# A nanobody against a pyridoxamine 5'-phosphate oxidase family protein

The target is a pyridoxamine 5'-phosphate oxidase family protein from Nocardiaceae.

Target sequence: MKSLEEKQQFLSELHVGVLAVGRGDRAPFATPIWYDYTPAGTLRIWTARNSAKAKLIAAAGTFSFVVQDEQPPYKFVRAEGSVVGTTDATNAVTREIARRYVSEEEVPQYVEINEQDDYIIIEMLPERFIGIEG

Starting nanobody, numbered sequentially along the chain: QVQLQESGGGLVQAGGSLRLSCAASRSSISNYNMNWYRQPPGMQRELVATITRYGRTNYADSVKGRFTISRDRARNTVYLQMNSLKPEDTGVYYCNALRVADDSAPPIVYWGQGTQVTVSS

Structure prediction before any mutation:
């Protein structure tokens, strides 16, 4: 993984990423998560406003995010940066994220969650990219 | 991991009624949004009805007023009452359970095997 553009492109491709945020003297919080990303833009994640992860992300204010190929040579990218804000989840953004991970006929069930469960989009700005070819 | 088993399908004349059941085991349905889908012959699977873990329901326009989704938490079962059936309601009906990802990610969905509904004219 050589250039900034190559690292950004890899992050934009389909992965289930691992989000990590710090929390004082405790072990970092880390979780697999659905996301999307456009090169030179922000990471967007979709989660419940009242979830433990949303509260931990907001409290930390910074993040580390890792994506990896699941096949040899197991290339990876780590993005590090800042949490820039949250917005209410719209149906349009929820569809954009869900369609990366499920078939089109399954997408509506995720849109239904927005209407019932007070979901948000958290935006995070990568400021540093690290990558290694396997 | 929740397991789902649909039942109650069969052959029925147009205008008739059927009640489908989706029995869950190995986990309580209380933590899931539950959905019914159907797959008409030669077509893609489509969402028919939802019931969220908080009890709100939604329906595809094609079945509104005729179908009712309900949940029995004590029996760990979701039902689809289908009234005024039409030949276009023919298909394989599937339930699924979507685990709402409040503390875990990514979202996880579990499917049943399906039950055949055939509506004759």
């Amino acid at each position: 993984m050589k250039s900034l553009e190559e690292k950004q492109q890899f992050l934009s491709e389909l992965h289930v990423g691992v989000l990590a945020v710090g929390r004082g003297d405790r072990a970092p919080f880390a979780t697999p998560i659905w996301y999307d990303y456009t090169p030179a833009g922000t990471l967007r994640i979709w989660t419940a406003r009242n979830s433990a992860k949303a509260k931990l992300i907001a409290a930390a204010g910074t993040f580390s995010f890792v994506v990896q190929d699941e096949q040899p040579p197991y290339k990876f990218v780590r993005a590090e940066g800042s949490v820039v804000g949250t917005t209410d989840a719209t149906n349009a953004v929820t569809r954009e994220i869900a369609r990366r991970y499920v078939s089109e006929e399954e997408v509506p069930q995720y849109v239904e969650i927005n209407e019932q469960d007070d979901y948000i989009i958290i935006e995070m700005l990568p400021e540093r990219f690290i990558g290694i070819e396997g | 991991q929740v397991q789902l088993q649909e039942s109650g399908g069969g052959l029925v004349q147009a205008g008739g009624s059927l009640r489908l059941s989706c029995a869950a085991s190995r986990s309580s349905i209380s933590n899931y949004n539950m959905n019914w889908y159907r797959q008409p012959p030669g077509m893609q699977r489509e969402l028919v009805a939802t019931i969220t873990r908080y009890g709100r329901t939604n329906y595809a326009d094609s079945v509104k007023g005729r179908f009712t989704i309900s949940r029995d938490r004590a029996r760990n079962t979701v039902y689809l009452q289908m009234n005024s059936l039409k030949p276009e309601d023919t298909g394989v009906y599937y339930c699924n359970a979507l685990r709402v990802a409040d503390d875990s990610a990514p979202p996880i969905v579990y499917w049943g095997q399906g039950t055949q509904v055939t509506v004759s004219s």

All structures and binding effects described here come from computation, not measurement.

## CDR3 and the target's helical face

Once the L98Y swap is made in the starting design, the first template, the binder is predicted to hold the target more loosely. Leu98 in CDR3 rests against the target's helical residues Gln109, Tyr110 and Ile113. The tyrosine variant has no reliable modelled placement, so its contacts are unknown, but a long, rigid ring may fit poorly where a leucine sits.

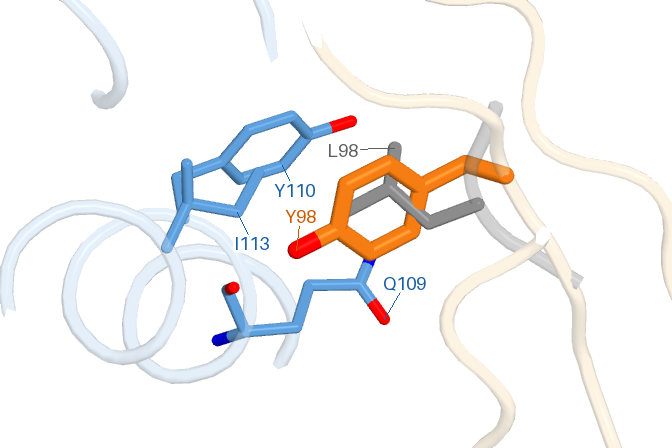
L98Y overlaid on the template's pose near target Gln109, Tyr110 and Ile113, with the old side chain gray, the new one orange and target residues blue. Only one of the repeated predictions is pictured each time, with dashes for its possible hydrogen bonds; the text goes by what most predictions agree on, which may be fewer bonds.

The predicted interaction between the target and the N33D+P107L variant suffers badly. In the template, Asn33 of CDR1 only grazes target Ile113 and Asp117, while Pro107 of CDR3 lies against target Trp34 and Tyr110. The variant cannot be positioned with confidence. A negative charge near Asp117 and the loss of the proline ring are both plausible causes, and this pairing cannot separate them.

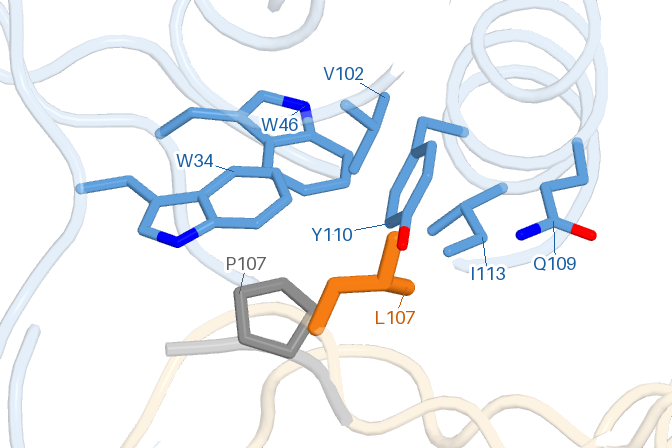
P107L overlaid on the template's pose, with target residues including Trp34, Trp46 and Tyr110.

## The CDR3 tip and CDR2

The predicted outcome of A105G for engagement of the target is an improvement. Ala105 in CDR3 contacts Ile33 on a target strand, whereas glycine only brushes target Thr31, Pro32 and Lys53. The contacts alone do not explain the gain, though glycine's flexibility may help the loop settle beside the strand. This variant becomes the template.

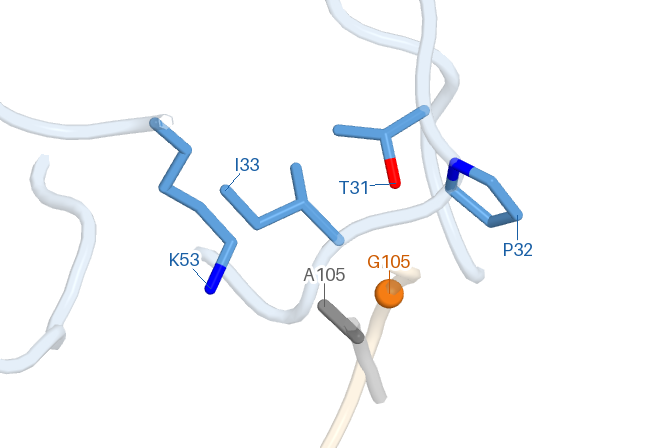
A105G beside target Thr31, Pro32, Ile33 and Lys53.

With R56H in place, the binder is expected to bind about as before. Arg56 in CDR2 forms a salt bridge with target Glu115 and leans on Gln116, and histidine keeps only the Gln116 contact. That salt bridge apparently contributes little, as is common for ion pairs exposed to water. The template keeps its arginine.

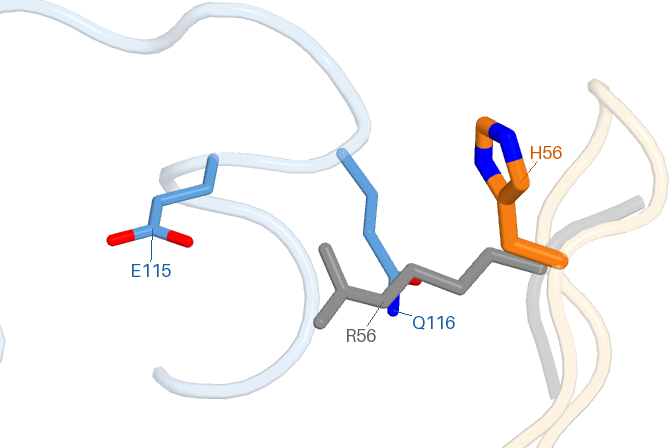
R56H with target Glu115 and Gln116.

The modelled interaction of the D103R+G105A variant with the target is far poorer. Asp103 in CDR3 lightly touches target Phe29, Thr31, Ser51, Ala52 and Lys53, and Gly105 sits close by. No dependable pose emerges for the variant. Arginine brings bulk and a positive charge toward Lys53, which could be unfavorable, but the variant also undoes the helpful glycine, so blame cannot be assigned to one swap.

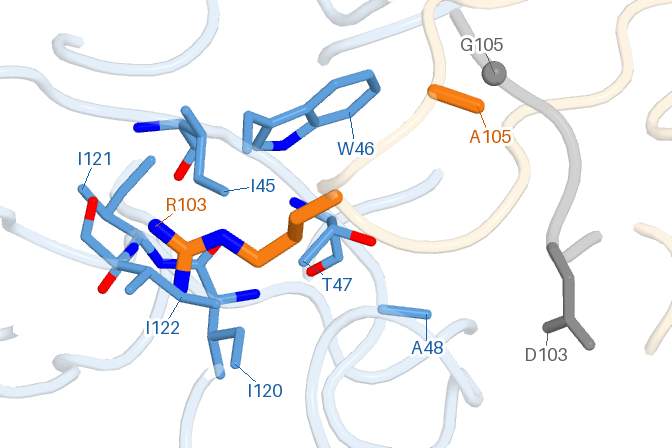
D103R+G105A overlaid on the template's pose, with target Ile45 to Ala48 and Ile120 to Ile122.

For Y54F+D103H, the computed outcome is a large loss of engagement. Tyr54 in CDR2 lies against target Gln116 and Asp117, and phenylalanine removes its hydroxyl, while histidine replaces the acid near target Lys53. Again the variant's placement is uncertain. Both variants that lose Asp103 fare badly, which suggests that it matters, although neither changes it alone.

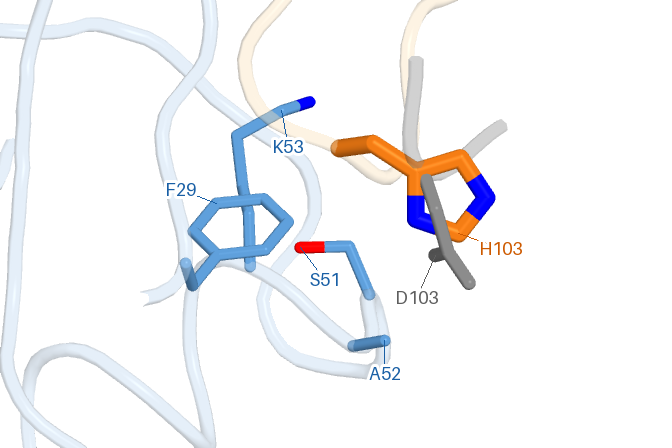
D103H overlaid on the template's pose near target Phe29, Ser51, Ala52 and Lys53.

## CDR1 and the return strand of CDR3

Once N35Y is introduced, the binder is predicted to grip the target more tightly. Asn35 in CDR1 hydrogen-bonds to target Gln109. Tyrosine instead lays its ring against Gln109 and reaches Glu112 with a hydrogen bond, so its length and polar tip seem suited to this helical surface.

Other binder residues adjust as well. Tyr37 gains a hydrogen bond to the backbone of target Glu105, and Thr50 meets Glu112. Pro107 loses its contact with target Trp34 but bonds to Tyr110 through its backbone. N35Y joins the template.

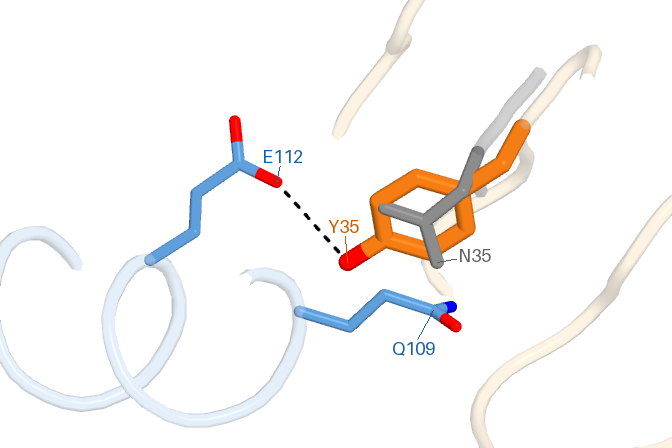
N35Y with target Gln109 and Glu112.

The predicted interaction between the target and the P107V variant suffers greatly. Valine, like the proline it replaces, touches target Trp46 and Tyr110 and keeps the backbone bond to Tyr110. Elsewhere, binder Arg53 gains a salt bridge with target Asp117 and binder Arg56 leaves Gln116. These changes hardly account for so large a loss, and the likelier explanation is that proline holds CDR3 in a useful shape.

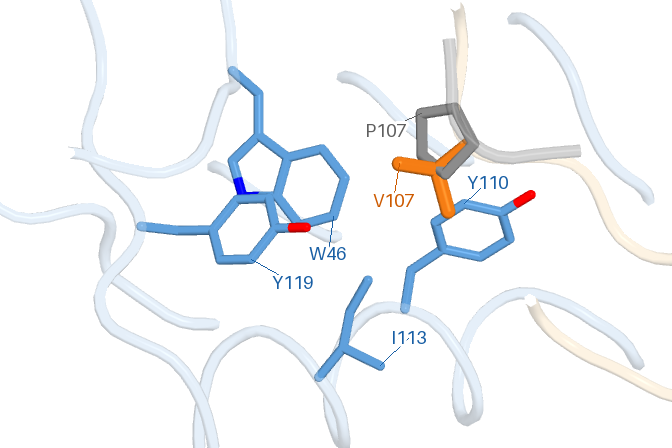
P107V among target Trp46, Tyr110, Ile113 and Tyr119.

The computed outcome of N31D is essentially no change. Neither asparagine nor aspartate at this CDR1 position makes lasting contact with the target, so the new charge probably faces solvent. Binder Asp103 loses a contact with target Ala52 at no evident cost. The swap is not kept.

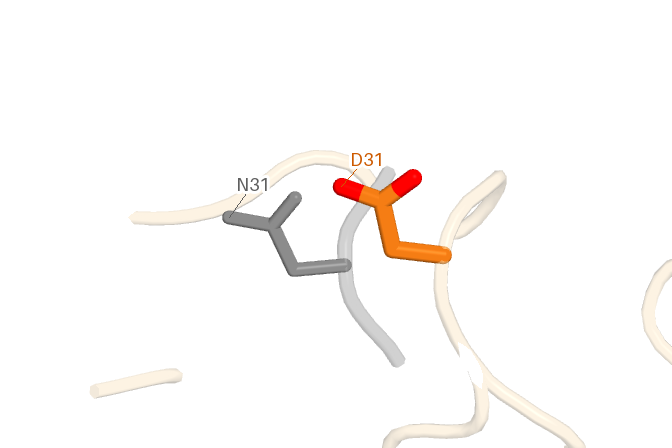
N31D, with no target residue near enough to be drawn.

With P106I+V109T, the binder is expected to bind more tightly. Pro106 in CDR3 touches only target Trp34, whereas isoleucine spreads across Val16, Pro32, Ile33 and Trp34, a nonpolar patch suited to a branched hydrocarbon. Binder Val109 rests against target Glu106 and Tyr110, and the similarly shaped threonine makes a hydrogen bond to Glu106 instead.

Binder Gly105 also gains a backbone bond to target Thr31, and Pro107 regains Trp34. Some packing is lost, from binder Tyr37 and Leu98 against Gln109 and from Asp103 against Ala52. Both swaps look chemically sensible, but neither can be credited separately, and they enter the template together.

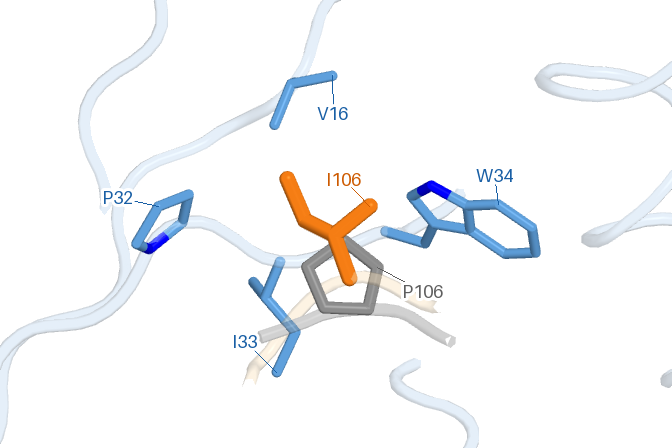
P106I against target Val16, Pro32, Ile33 and Trp34.

When P107V is made in this new template, the modelled interaction again suffers severely. Valine keeps the proline's contacts with target Trp34 and Tyr110. Binder residues 52 to 54 gain contacts with target Gln116 and Asp117, but Arg45 leaves Glu105, Asn58 loses its bond to Glu112, and Gly105 loses its bond to Thr31. These scattered shifts fit the inference that Pro107 organizes the loop, as does the earlier result with leucine at this position.

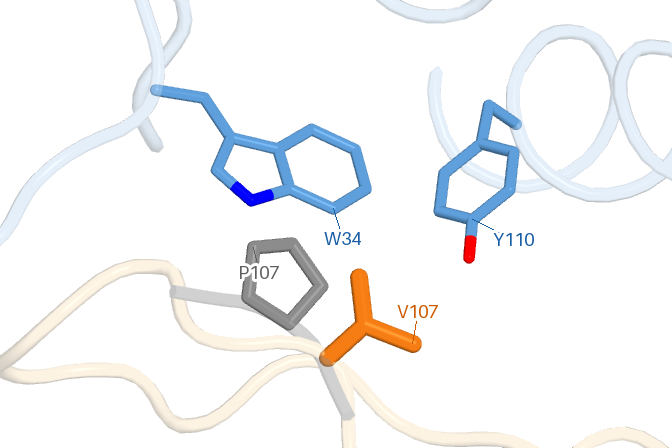
P107V beside target Trp34 and Tyr110.

## Side chains facing Ile113 and Gln109

The predicted outcome of V100L is a gain in engagement. Val100 in CDR3 only skims target Ile113 and Tyr119, while leucine, longer by one carbon, settles against Ile113. The extra reach probably closes a nonpolar gap. Binder Ser104 also comes to rest on target Phe29, and the variant becomes the template.

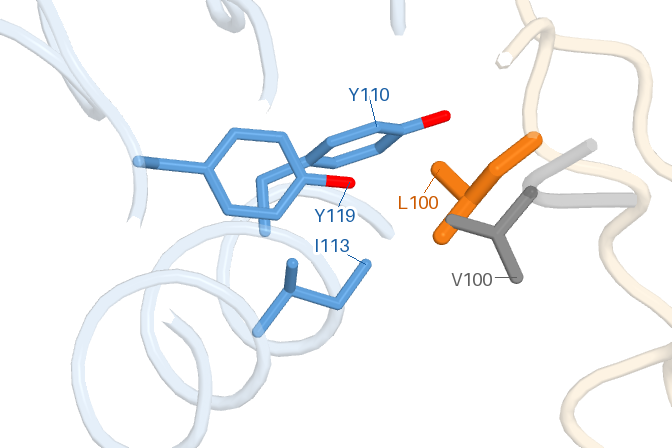
V100L near target Tyr110, Ile113 and Tyr119.

Once Y35W is made, the binder is predicted to bind more loosely. Tyr35 in this template lies against target Gln109, and tryptophan adds a contact with Ile113. Binder Tyr37 and Leu98 regain Gln109, and Leu100 reaches target Trp46. However, binder Ser104 leaves Phe29, Thr109 loses its bond to Glu106, and Trp111 leaves Glu105. Since tyrosine does better than both asparagine and tryptophan, it may be about the right size, with the broader indole displacing contacts elsewhere.

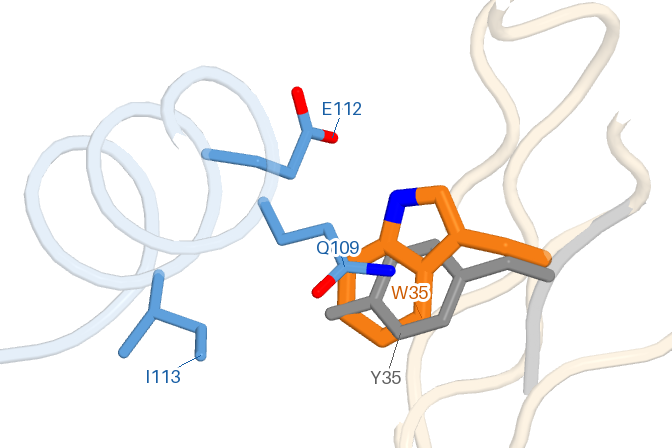
Y35W with target Gln109, Glu112 and Ile113.

The computed interaction between the target and the N96D+G105A variant suffers. Aspartate keeps the hydrogen bond that Asn96 of CDR3 makes to target Gln109, but adds a charge near an acidic surface. Ala105 loses the glycine's backbone bond and only grazes target Thr31. Framework Trp111 also loses its contact with target Glu105 and its bond to Glu106. Either swap could be responsible, although the result agrees with the earlier preference for glycine.

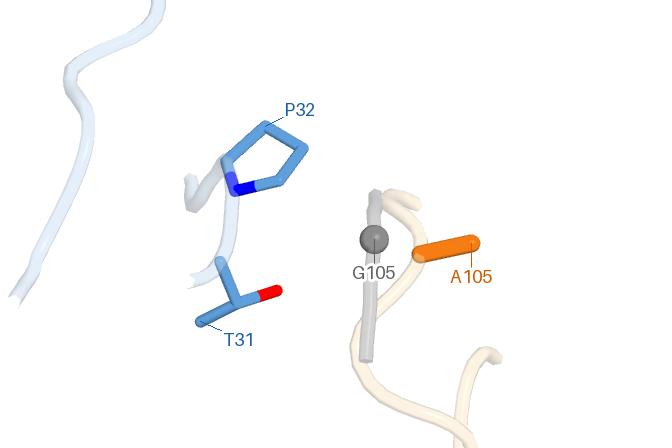
G105A beside target Thr31 and Pro32.

The predicted outcome of N96Y is a large loss. The hydrogen bond from Asn96 to target Gln109 gives way to a glancing contact, and framework Tyr37 and Arg45 lose contacts with target Glu105. New CDR2 contacts with target Gln116 and Asp117 do not compensate. The ring is probably too bulky for a site that a small amide serves well.

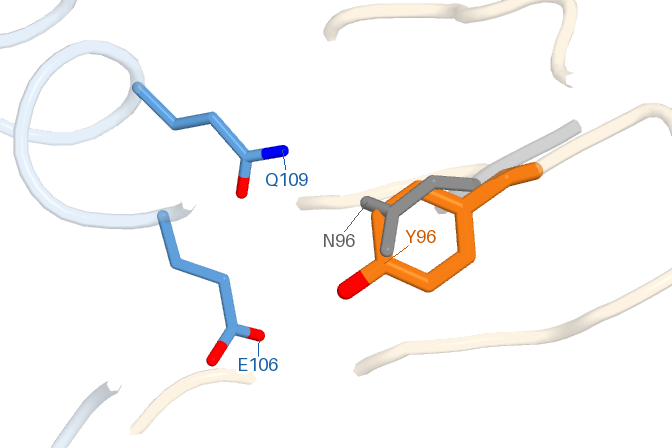
N96Y near target Glu106 and Gln109.

## The interface as a whole

The best design carries N35Y+V100L+A105G+P106I+V109T. It is predicted to bind far better than the starting nanobody, and its modelled interface is confident.

Final sequence: QVQLQESGGGLVQAGGSLRLSCAASRSSISNYNMYWYRQPPGMQRELVATITRYGRTNYADSVKGRFTISRDRARNTVYLQMNSLKPEDTGVYYCNALRLADDSGIPITYWGQGTQVTVSS

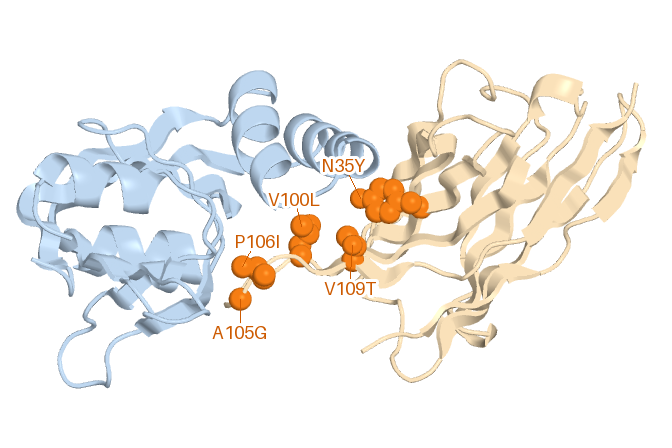
The final complex, with the target pale blue, the binder pale orange and the side chains that differ from the start as orange spheres.

On the target's helical face, the predictions favor polar partners of well-matched size. Target Gln109 takes hydrogen bonds from binder Tyr37 and Asn96, with the ring of Tyr35 alongside. The target's acidic residues meet donors and positive charges: Glu105 pairs with binder Tyr37 and Arg45, Glu106 with Thr109 and Trp111, Glu112 with Thr50 and Asn58, and Asp117 with Arg56, although histidine serves about as well at 56 in an earlier template.

The nonpolar surface favors aliphatic side chains on a well-shaped CDR3. Binder Leu98 and Leu100 cover target Tyr110 and Ile113, Ile106 fills the patch around Val16 and Trp34, and Pro107 lies against Trp34 and Tyr110. Glycine at 105 lets the binder's backbone approach target Thr31.

The predictions argue against tyrosine at binder positions 96 and 98, tryptophan at 35, alanine at 105 and replacing Pro107, even with a residue that keeps its contacts. On weaker evidence from paired swaps, they also favor leaving Asp103 in place.